The target is a Rap1a immunity protein domain-containing protein from Pseudomonas.

Target sequence: MNAWIGAVALAGTLASGSATAAPVATGNELLQWCKKVLSDNEAESTSYTAGYCTAVVVTVGDLVKSINHDLGPKLQICVPSGVSNGQMVRVLVKYLEANPEKLHINATALTIFATQQAFPCKG

Starting minibinder: SEEYREGEIGALENFKELVLEEMPGEDGEEIAALIDEVIELAKQNYDSRELLRRAFRAIVRKLKS

Predicted structure:
Amino acid sequence: MNAWIGAVALAGTLASGSATAAPVATGNELLQWCKKVLSDNEAESTSYTAGYCTAVVVTVGDLVKSINHDLGPKLQICVPSGVSNGQMVRVLVKYLEANPEKLHINATALTIFATQQAFPCKG
Amino acid sequence: SEEYREGEIGALENFKELVLEEMPGEDGEEIAALIDEVIELAKQNYDSRELLRRAFRAIVRKLKS
């Protein structure tokens, strides 16, 4: 609590060139962005939303490959080698549409949850 | 394109925020600094994937300690 009081008092003086309270993207933004990527091919290949949506699934995929053996068995994720980034985006959108009660959660966290639900390890 | 790269950076910033939320204190700040280096490489259009994997491995080591 006390650290937040200090931050609030200084917010008015840090308007430029410093850390701002940039909005943290949640499942709400992620769902909108990734649905747009799946629905339109010409404009989205170079857009902000295409970069964001692709990078979040790539980042989580690389995370899984790097740390999976160090996770507890209930958290382990086994993505088959044939799963493309596009398939991962479809998996993510399906998860977000099925779980509207979770859309307030951090976008990267939801991508991890979606991947885990879709591709749990069998053994 | 520049917009696409900004989107990629936005996703990395989201990952950094998750780390700071889940790992407060010096450990999270150390991981966030690695992610900031990844972001800087991405802004310059350099390959940042190996450094990102290093950040992931550092996360695991800190969770085990």

All structures and outcomes here are model-based predictions, untested by experiment.

## Round 1: F15Y

Does F15Y make the binder–target association less stable?

Result: Yes, predicted stability falls. Either ring in the binder's first helix rests against target T108. Binder R53 gains contact with target D62, but binder N14 loses its backbone hydrogen bond to target N106. The added hydroxyl finds no partner and may disturb the local fit. The starting design remains the template for further edits.

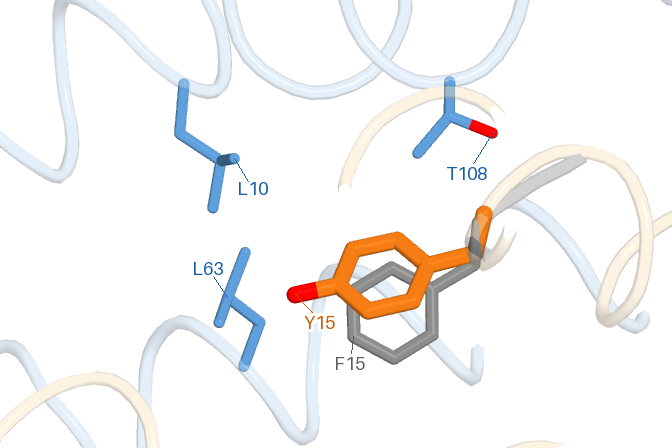
F15Y near target L10, L63 and T108, with the old side chain overlaid in gray, the new one in orange and target residues in blue. The close-ups each come from a single predicted structure, whose polar contacts are dashed; the text follows the consensus of the predictions, so the two can differ.

## Round 2: E6K

Is complex formation favoured or disfavoured by E6K?

Result: Neither; predicted binding is about the same. Both side chains lie against target Y48, suggesting that this first-helix contact depends more on their carbon stems than on charge. The template keeps E6.

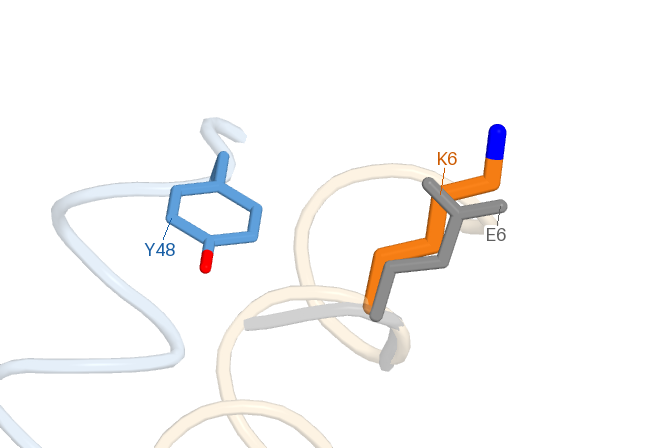
E6K beside target Y48.

## Round 3: K64Y

I need a binder at least as good as the template. Does K64Y clear that bar?

Result: No, it is predicted to fall short. K64, in the binder's third helix, lies against target D70 and forms a salt bridge with it. Uncharged tyrosine only grazes D70, so the lost charge pair probably explains the setback. K64 stays.

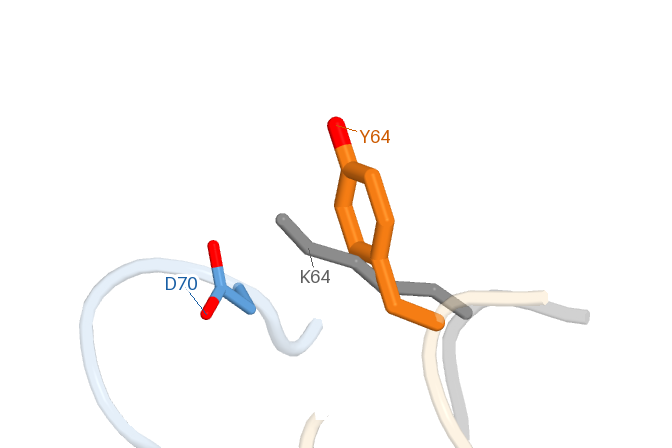
K64Y overlaid near target D70.

## Round 4: L18I

Would you estimate that L18I improves, impairs or maintains binding?

Result: It likely impairs binding, in the model. L18 reaches from the first helix to target N106, T108 and A109, whereas isoleucine misses T108. Branching closer to the backbone seems to suit this patch less well. L18 stays.

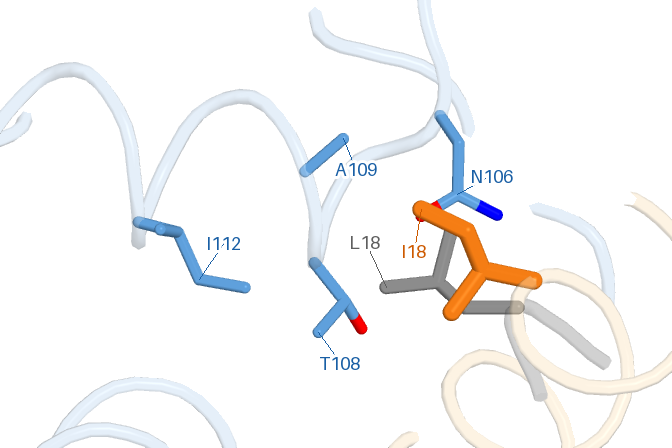
L18I among target N106, T108, A109 and I112.

## Round 5: N14D

Will N14D let the binder engage the target more strongly?

Result: No, about as strongly, by prediction. Binder N14 hydrogen-bonds to target A25, Y52, N106 and T108. Aspartate, whose side chain can accept hydrogen bonds but not donate them, keeps the A25 and Y52 bonds, loses the others and settles against target V24. That new packing may offset the losses. The template keeps N14.

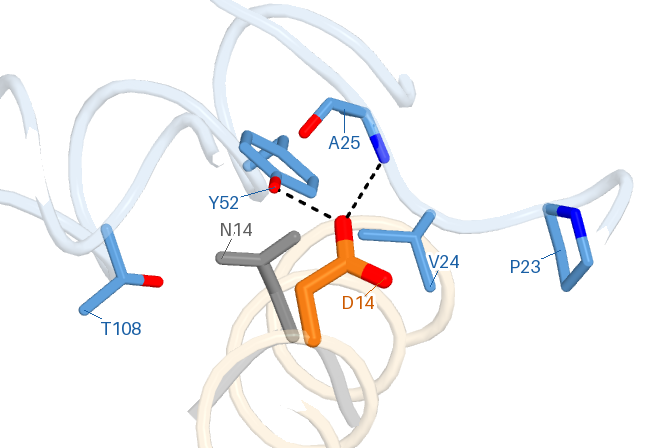
N14D overlaid near target V24, A25, Y52 and T108.

## Round 6: Y4K/E8M/L12A/N14D

Does Y4K/E8M/L12A/N14D destabilise the association?

Result: Yes, predicted stability drops sharply, and the model cannot place the binder reliably. In the template's first helix, Y4 covers target T46, A50 and G51, E8 meets target G51 and A55, and L12 skims target T59. N14D was tolerated alone, which points to the other edits or the combination. All are discarded.

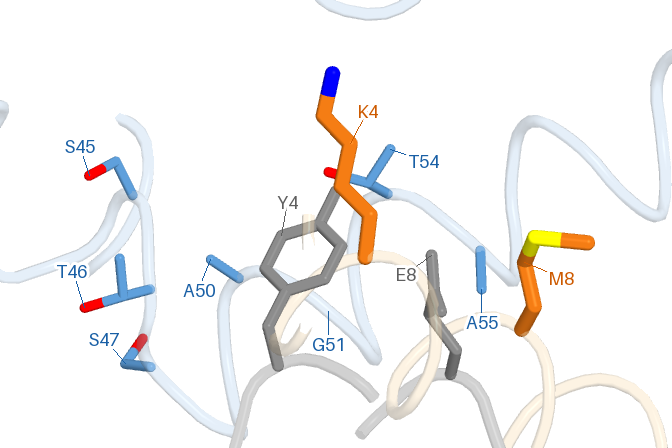
Y4K and E8M superimposed on the template's pose, near target T46, A50, G51 and A55.

## Round 7: E22V/M23F

Does E22V/M23F favour or disfavour complex formation?

Result: Formation is predicted to be favoured. These positions end the first helix and begin the following loop, and neither touches the target consistently before or after. Binder N14 even loses its backbone bond to target N106, so the contacts leave the gain unexplained. Both edits enter the template.

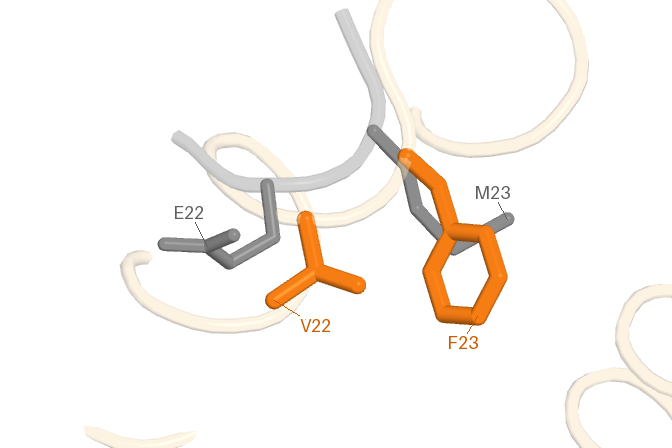
E22V/M23F, with no target residue close enough to be drawn.

## Round 8: L12Y

Does L12Y at least match the new template?

Result: No, predicted binding is weaker. Leucine and tyrosine both merely brush target T59, so the larger ring adds little. Binder E21 picks up target L14, but nothing in the contacts clearly accounts for the decline. The template keeps L12.

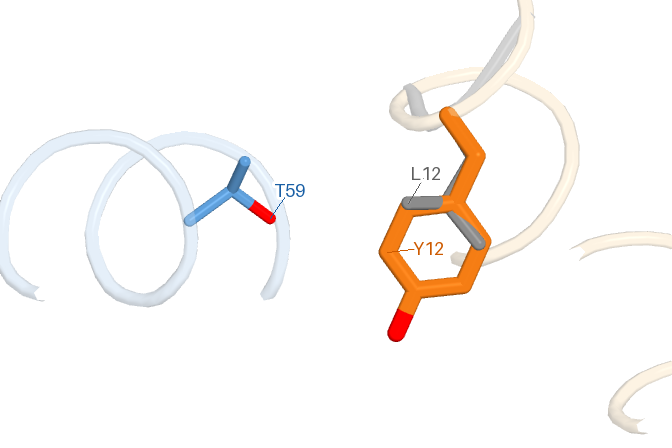
L12Y overlaid near target T59.

## Round 9: E6K

On this template, is E6K likely to improve, impair or maintain binding?

Result: It is expected to maintain binding. Lysine again takes over glutamate's contact with target Y48, reinforcing the impression that charge matters little here. E6 stays.

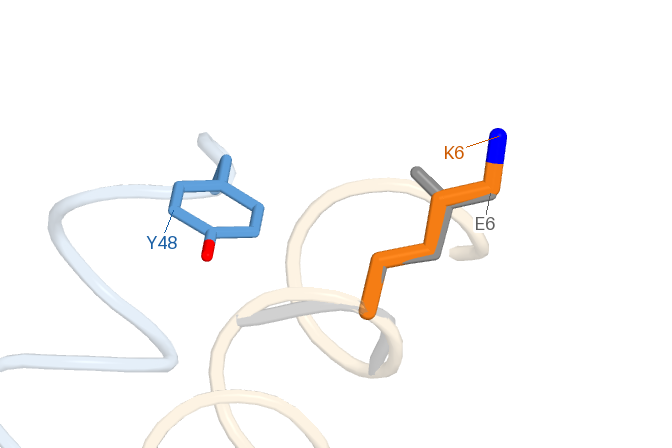
E6K against target Y48.

## Round 10: F56Y

Will F56Y strengthen the binder's hold on the target?

Result: No, the modelled hold is about the same. Either third-helix ring lies across target D62, L63 and S66, and tyrosine adds a hydrogen bond to the backbone of target T59. Binder I59 and V60 gain contacts with target L63 and S66 respectively, but binder K64 loses its salt bridge to target D70. These changes may cancel out. F56 stays.

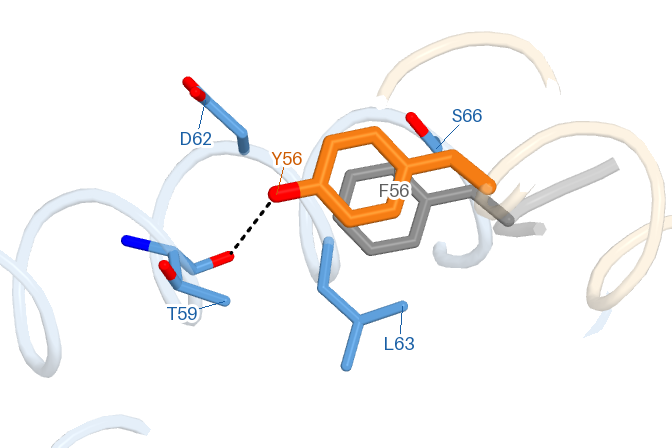
F56Y beside target T59, D62, L63 and S66.

## Round 11: Y4L/L12Y/E21K/K64R

Does Y4L/L12Y/E21K/K64R make the association less stable?

Result: No, it is predicted to become more stable. Binder L4 sits on target S47 and G51, giving up tyrosine's contacts with target T46 and A50. Binder K21 reaches target A11 and A15, probably through its long carbon stem, where glutamate had no lasting contact. R64 preserves the salt bridge to target D70, and Y12 still only skims target T59.

The backbones of binder G10 and N14 gain hydrogen bonds to target Y52 and N106 respectively, while binder S1 loses target T46 and binder E8 loses target G51. No single edit can take the credit, and L12Y was unfavourable alone. The whole set enters the template.

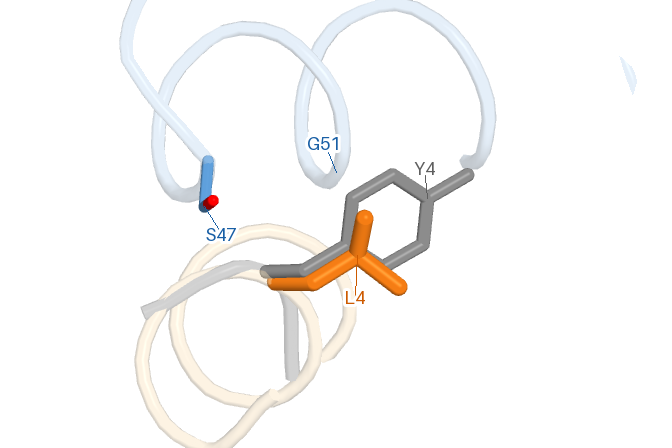
Y4L overlaid near target S47 and G51.

## Round 12: S1A/G7L/G10A/E17F

Is complex formation favoured or disfavoured by S1A/G7L/G10A/E17F?

Result: Strongly disfavoured in the prediction, with no dependable binding arrangement. In the template, S1 grazes target S47 and E17 rests on target V24. Binder G7 faces target Y48, G51 and Y52, while G10 bonds to that same Y52 through its backbone. Enlarging the glycines may push the helices apart, though the effects cannot be separated. The template stands.

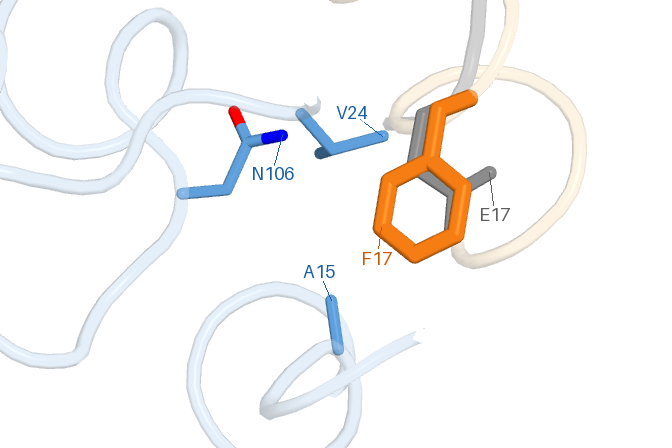
E17F superimposed on the template's pose, near target A15, V24 and N106.

## Round 13: S1Y/F15K

If the template sets the bar, does S1Y/F15K clear it?

Result: No, it is predicted to fall far short, and its placement becomes uncertain. Binder S1 has only a glancing contact with target S47, whereas F15 now presses against target T59. Putting a charge into that snug site is a plausible cause, although S1Y may contribute. Neither edit is kept.

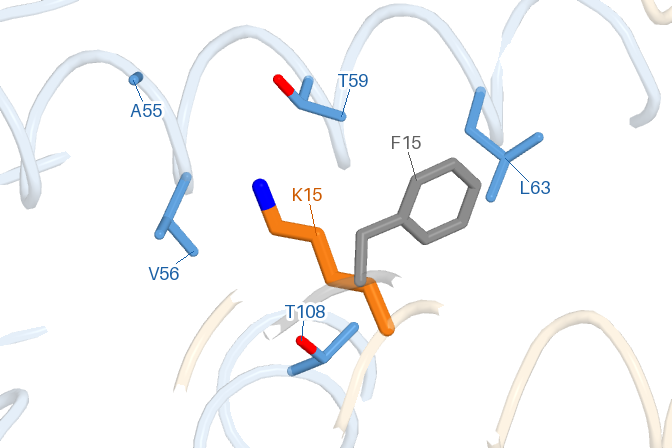
F15K near target A55, V56, T59, L63 and T108.

## Round 14: A11L/F15N

What is your estimate for A11L/F15N: improved, impaired or maintained binding?

Result: Likely much impaired; the model finds no trustworthy complex. Binder A11 nestles against target Y52, A55 and V56, where leucine may be too large. Asparagine also replaces the ring against target T59 with a small polar group. Either could be responsible, and both are discarded.

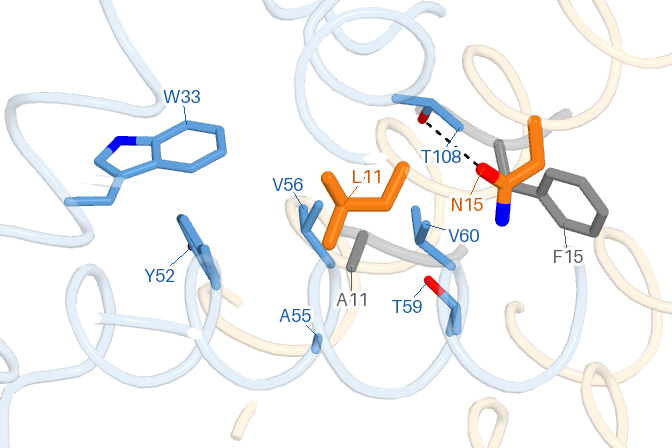
A11L/F15N near target Y52, A55, V56 and T59.

## Round 15: G7M/K21D/F56H/L63M

Will G7M/K21D/F56H/L63M let the binder engage more strongly?

Result: No, predicted engagement is far weaker, with no reliable docking. Methionine adds bulk opposite target G51, and aspartate shortens the side chain that reached target A11 and A15. Histidine offers target T59, D62, L63 and S66 a smaller, more polar ring, while L63M alters the binder's contact with target W4 and I67. Blame cannot be assigned, and the template stands.

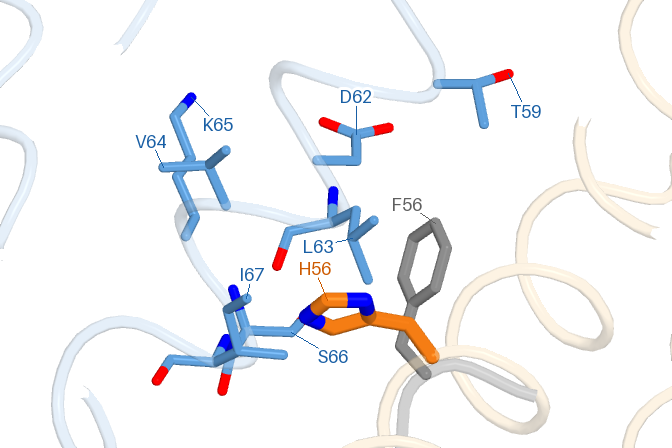
F56H superimposed on the template's pose, near target T59, D62, L63 and S66.

## Round 16: K21E/V22P

Does K21E/V22P leave the association less stable?

Result: Yes, much less stable in the model. Binder E21 scarcely reaches target A11 and A15. Binder V22, by now resting on target A7 and V8, gives way to a proline touching target W4 and A7. Binder V19 and R49 gain contacts, but the G10 and N14 backbone bonds disappear, as does binder L63's contact with target I67. Proline lacks the backbone hydrogen a helix needs and may distort this end, though K21E could share the blame. Neither is kept.

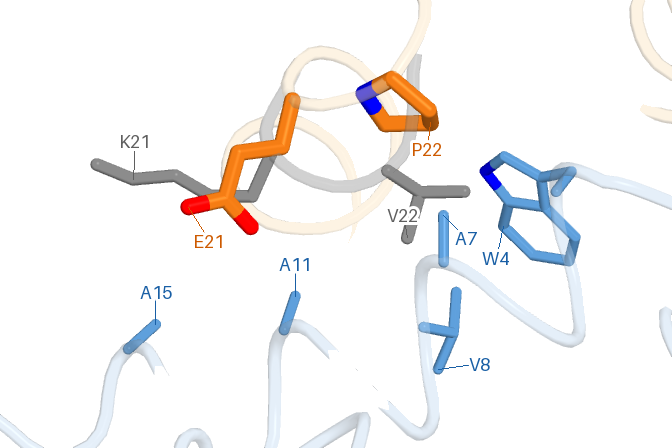
K21E/V22P beside target W4, A7, V8, A11 and A15.

## Round 17: V60A

Does V60A favour or disfavour formation of the complex?

Result: The prediction favours it. Binder V60 leans on target I67, whereas alanine only brushes target S66, I67 and D70. Binder I59 now reaches target I67, and binder L63 reaches target D70. The smaller side chain may let the third helix settle so that its neighbours fit better. V60A enters the template.

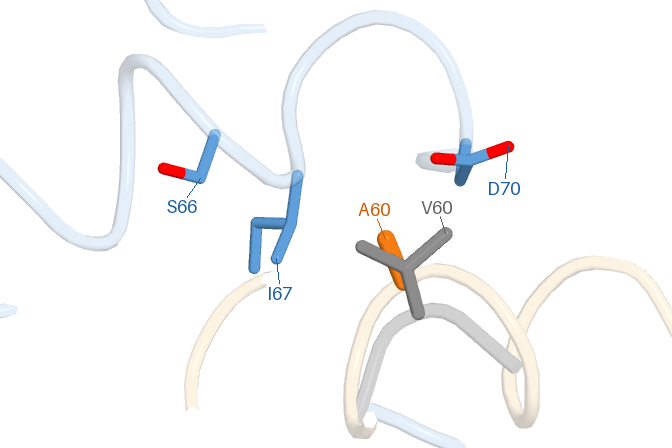
V60A opposite target S66, I67 and D70.

## Round 18: E3K/G7Y

Is E3K/G7Y at least as good as the template?

Result: No, it is predicted to be far poorer, with no convincing placement. E3K reverses a charge against target S47, and G7Y introduces a large ring opposite target Y48, G51 and Y52. Every variant enlarging binder G7 has fared badly, suggesting crowding, although each carried other edits. The template stands.

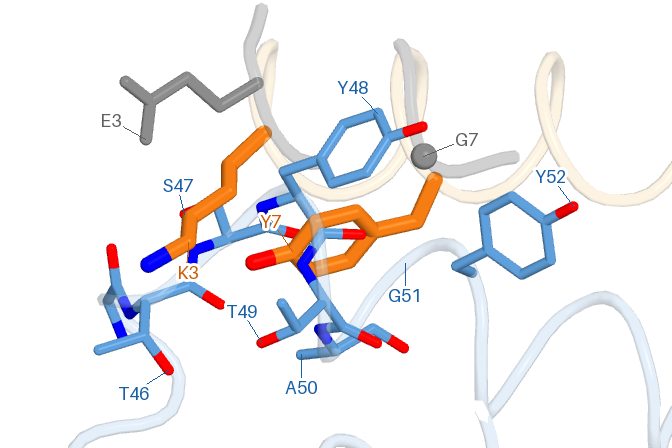
E3K/G7Y superimposed on the template's pose, near target S47, Y48, G51 and Y52.

## Round 19: F56L

Would you expect F56L to improve, impair or maintain binding?

Result: It likely impairs binding, according to the model. Leucine keeps target D62 and L63 but loses T59 and S66. Binder I59 shifts from target I67 to L63, and binder G10 and E17 lose hydrogen bonds. New salt bridges from binder R49 and R53 to target D62 apparently cannot compensate. Since tyrosine was tolerated, a broad ring seems to suit this surface. F56 stays.

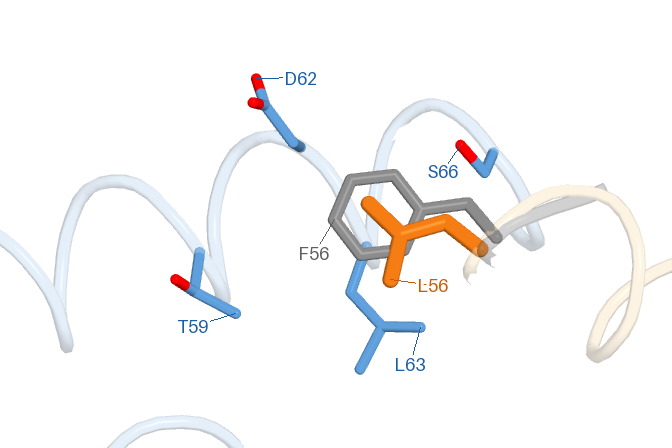
F56L beside target T59, D62, L63 and S66.

## What the target wants

The best design carries Y4L/L12Y/E21K/E22V/M23F/V60A/K64R. It is predicted to bind far better than the starting design, with a confidently modelled interface.

Final sequence: SEELREGEIGAYENFKELVLKVFPGEDGEEIAALIDEVIELAKQNYDSRELLRRAFRAIARKLRS

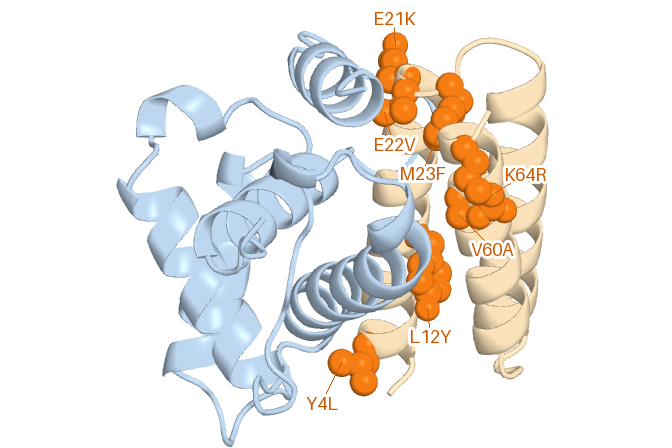
The final complex, with the target pale blue, the binder pale orange and side chains that differ from the start as orange spheres.

Along the binder's first helix, the predictions favour small G7, G10 and A11 facing the target helix from Y48 to V56. They favour F15 against target T59 and L63, and L18 against target V8, T108 and A109. Binder N14 supplies hydrogen bonds around target A25, Y52, N106 and T108, though aspartate is tolerated, and position 6 accepts either charge. In the final complex, binder K21, V22 and F23 cover target W4, A7, V8 and A11, although their individual contributions are unknown.

On the third helix, the predictions favour a broad aromatic ring at 56, alanine over valine at 60, and a positive side chain at 64 to pair with target D70. Binder I59 and L63 provide nonpolar cover for target W4 and I67.

The predictions argue against F15Y, L18I, F56L and K64Y, each unfavourable alone. With less certainty, because the edits came in combinations, they also discourage extra bulk at binder positions 7, 10 and 11, polar replacements for F15, acidic residues at 21 and proline at 22.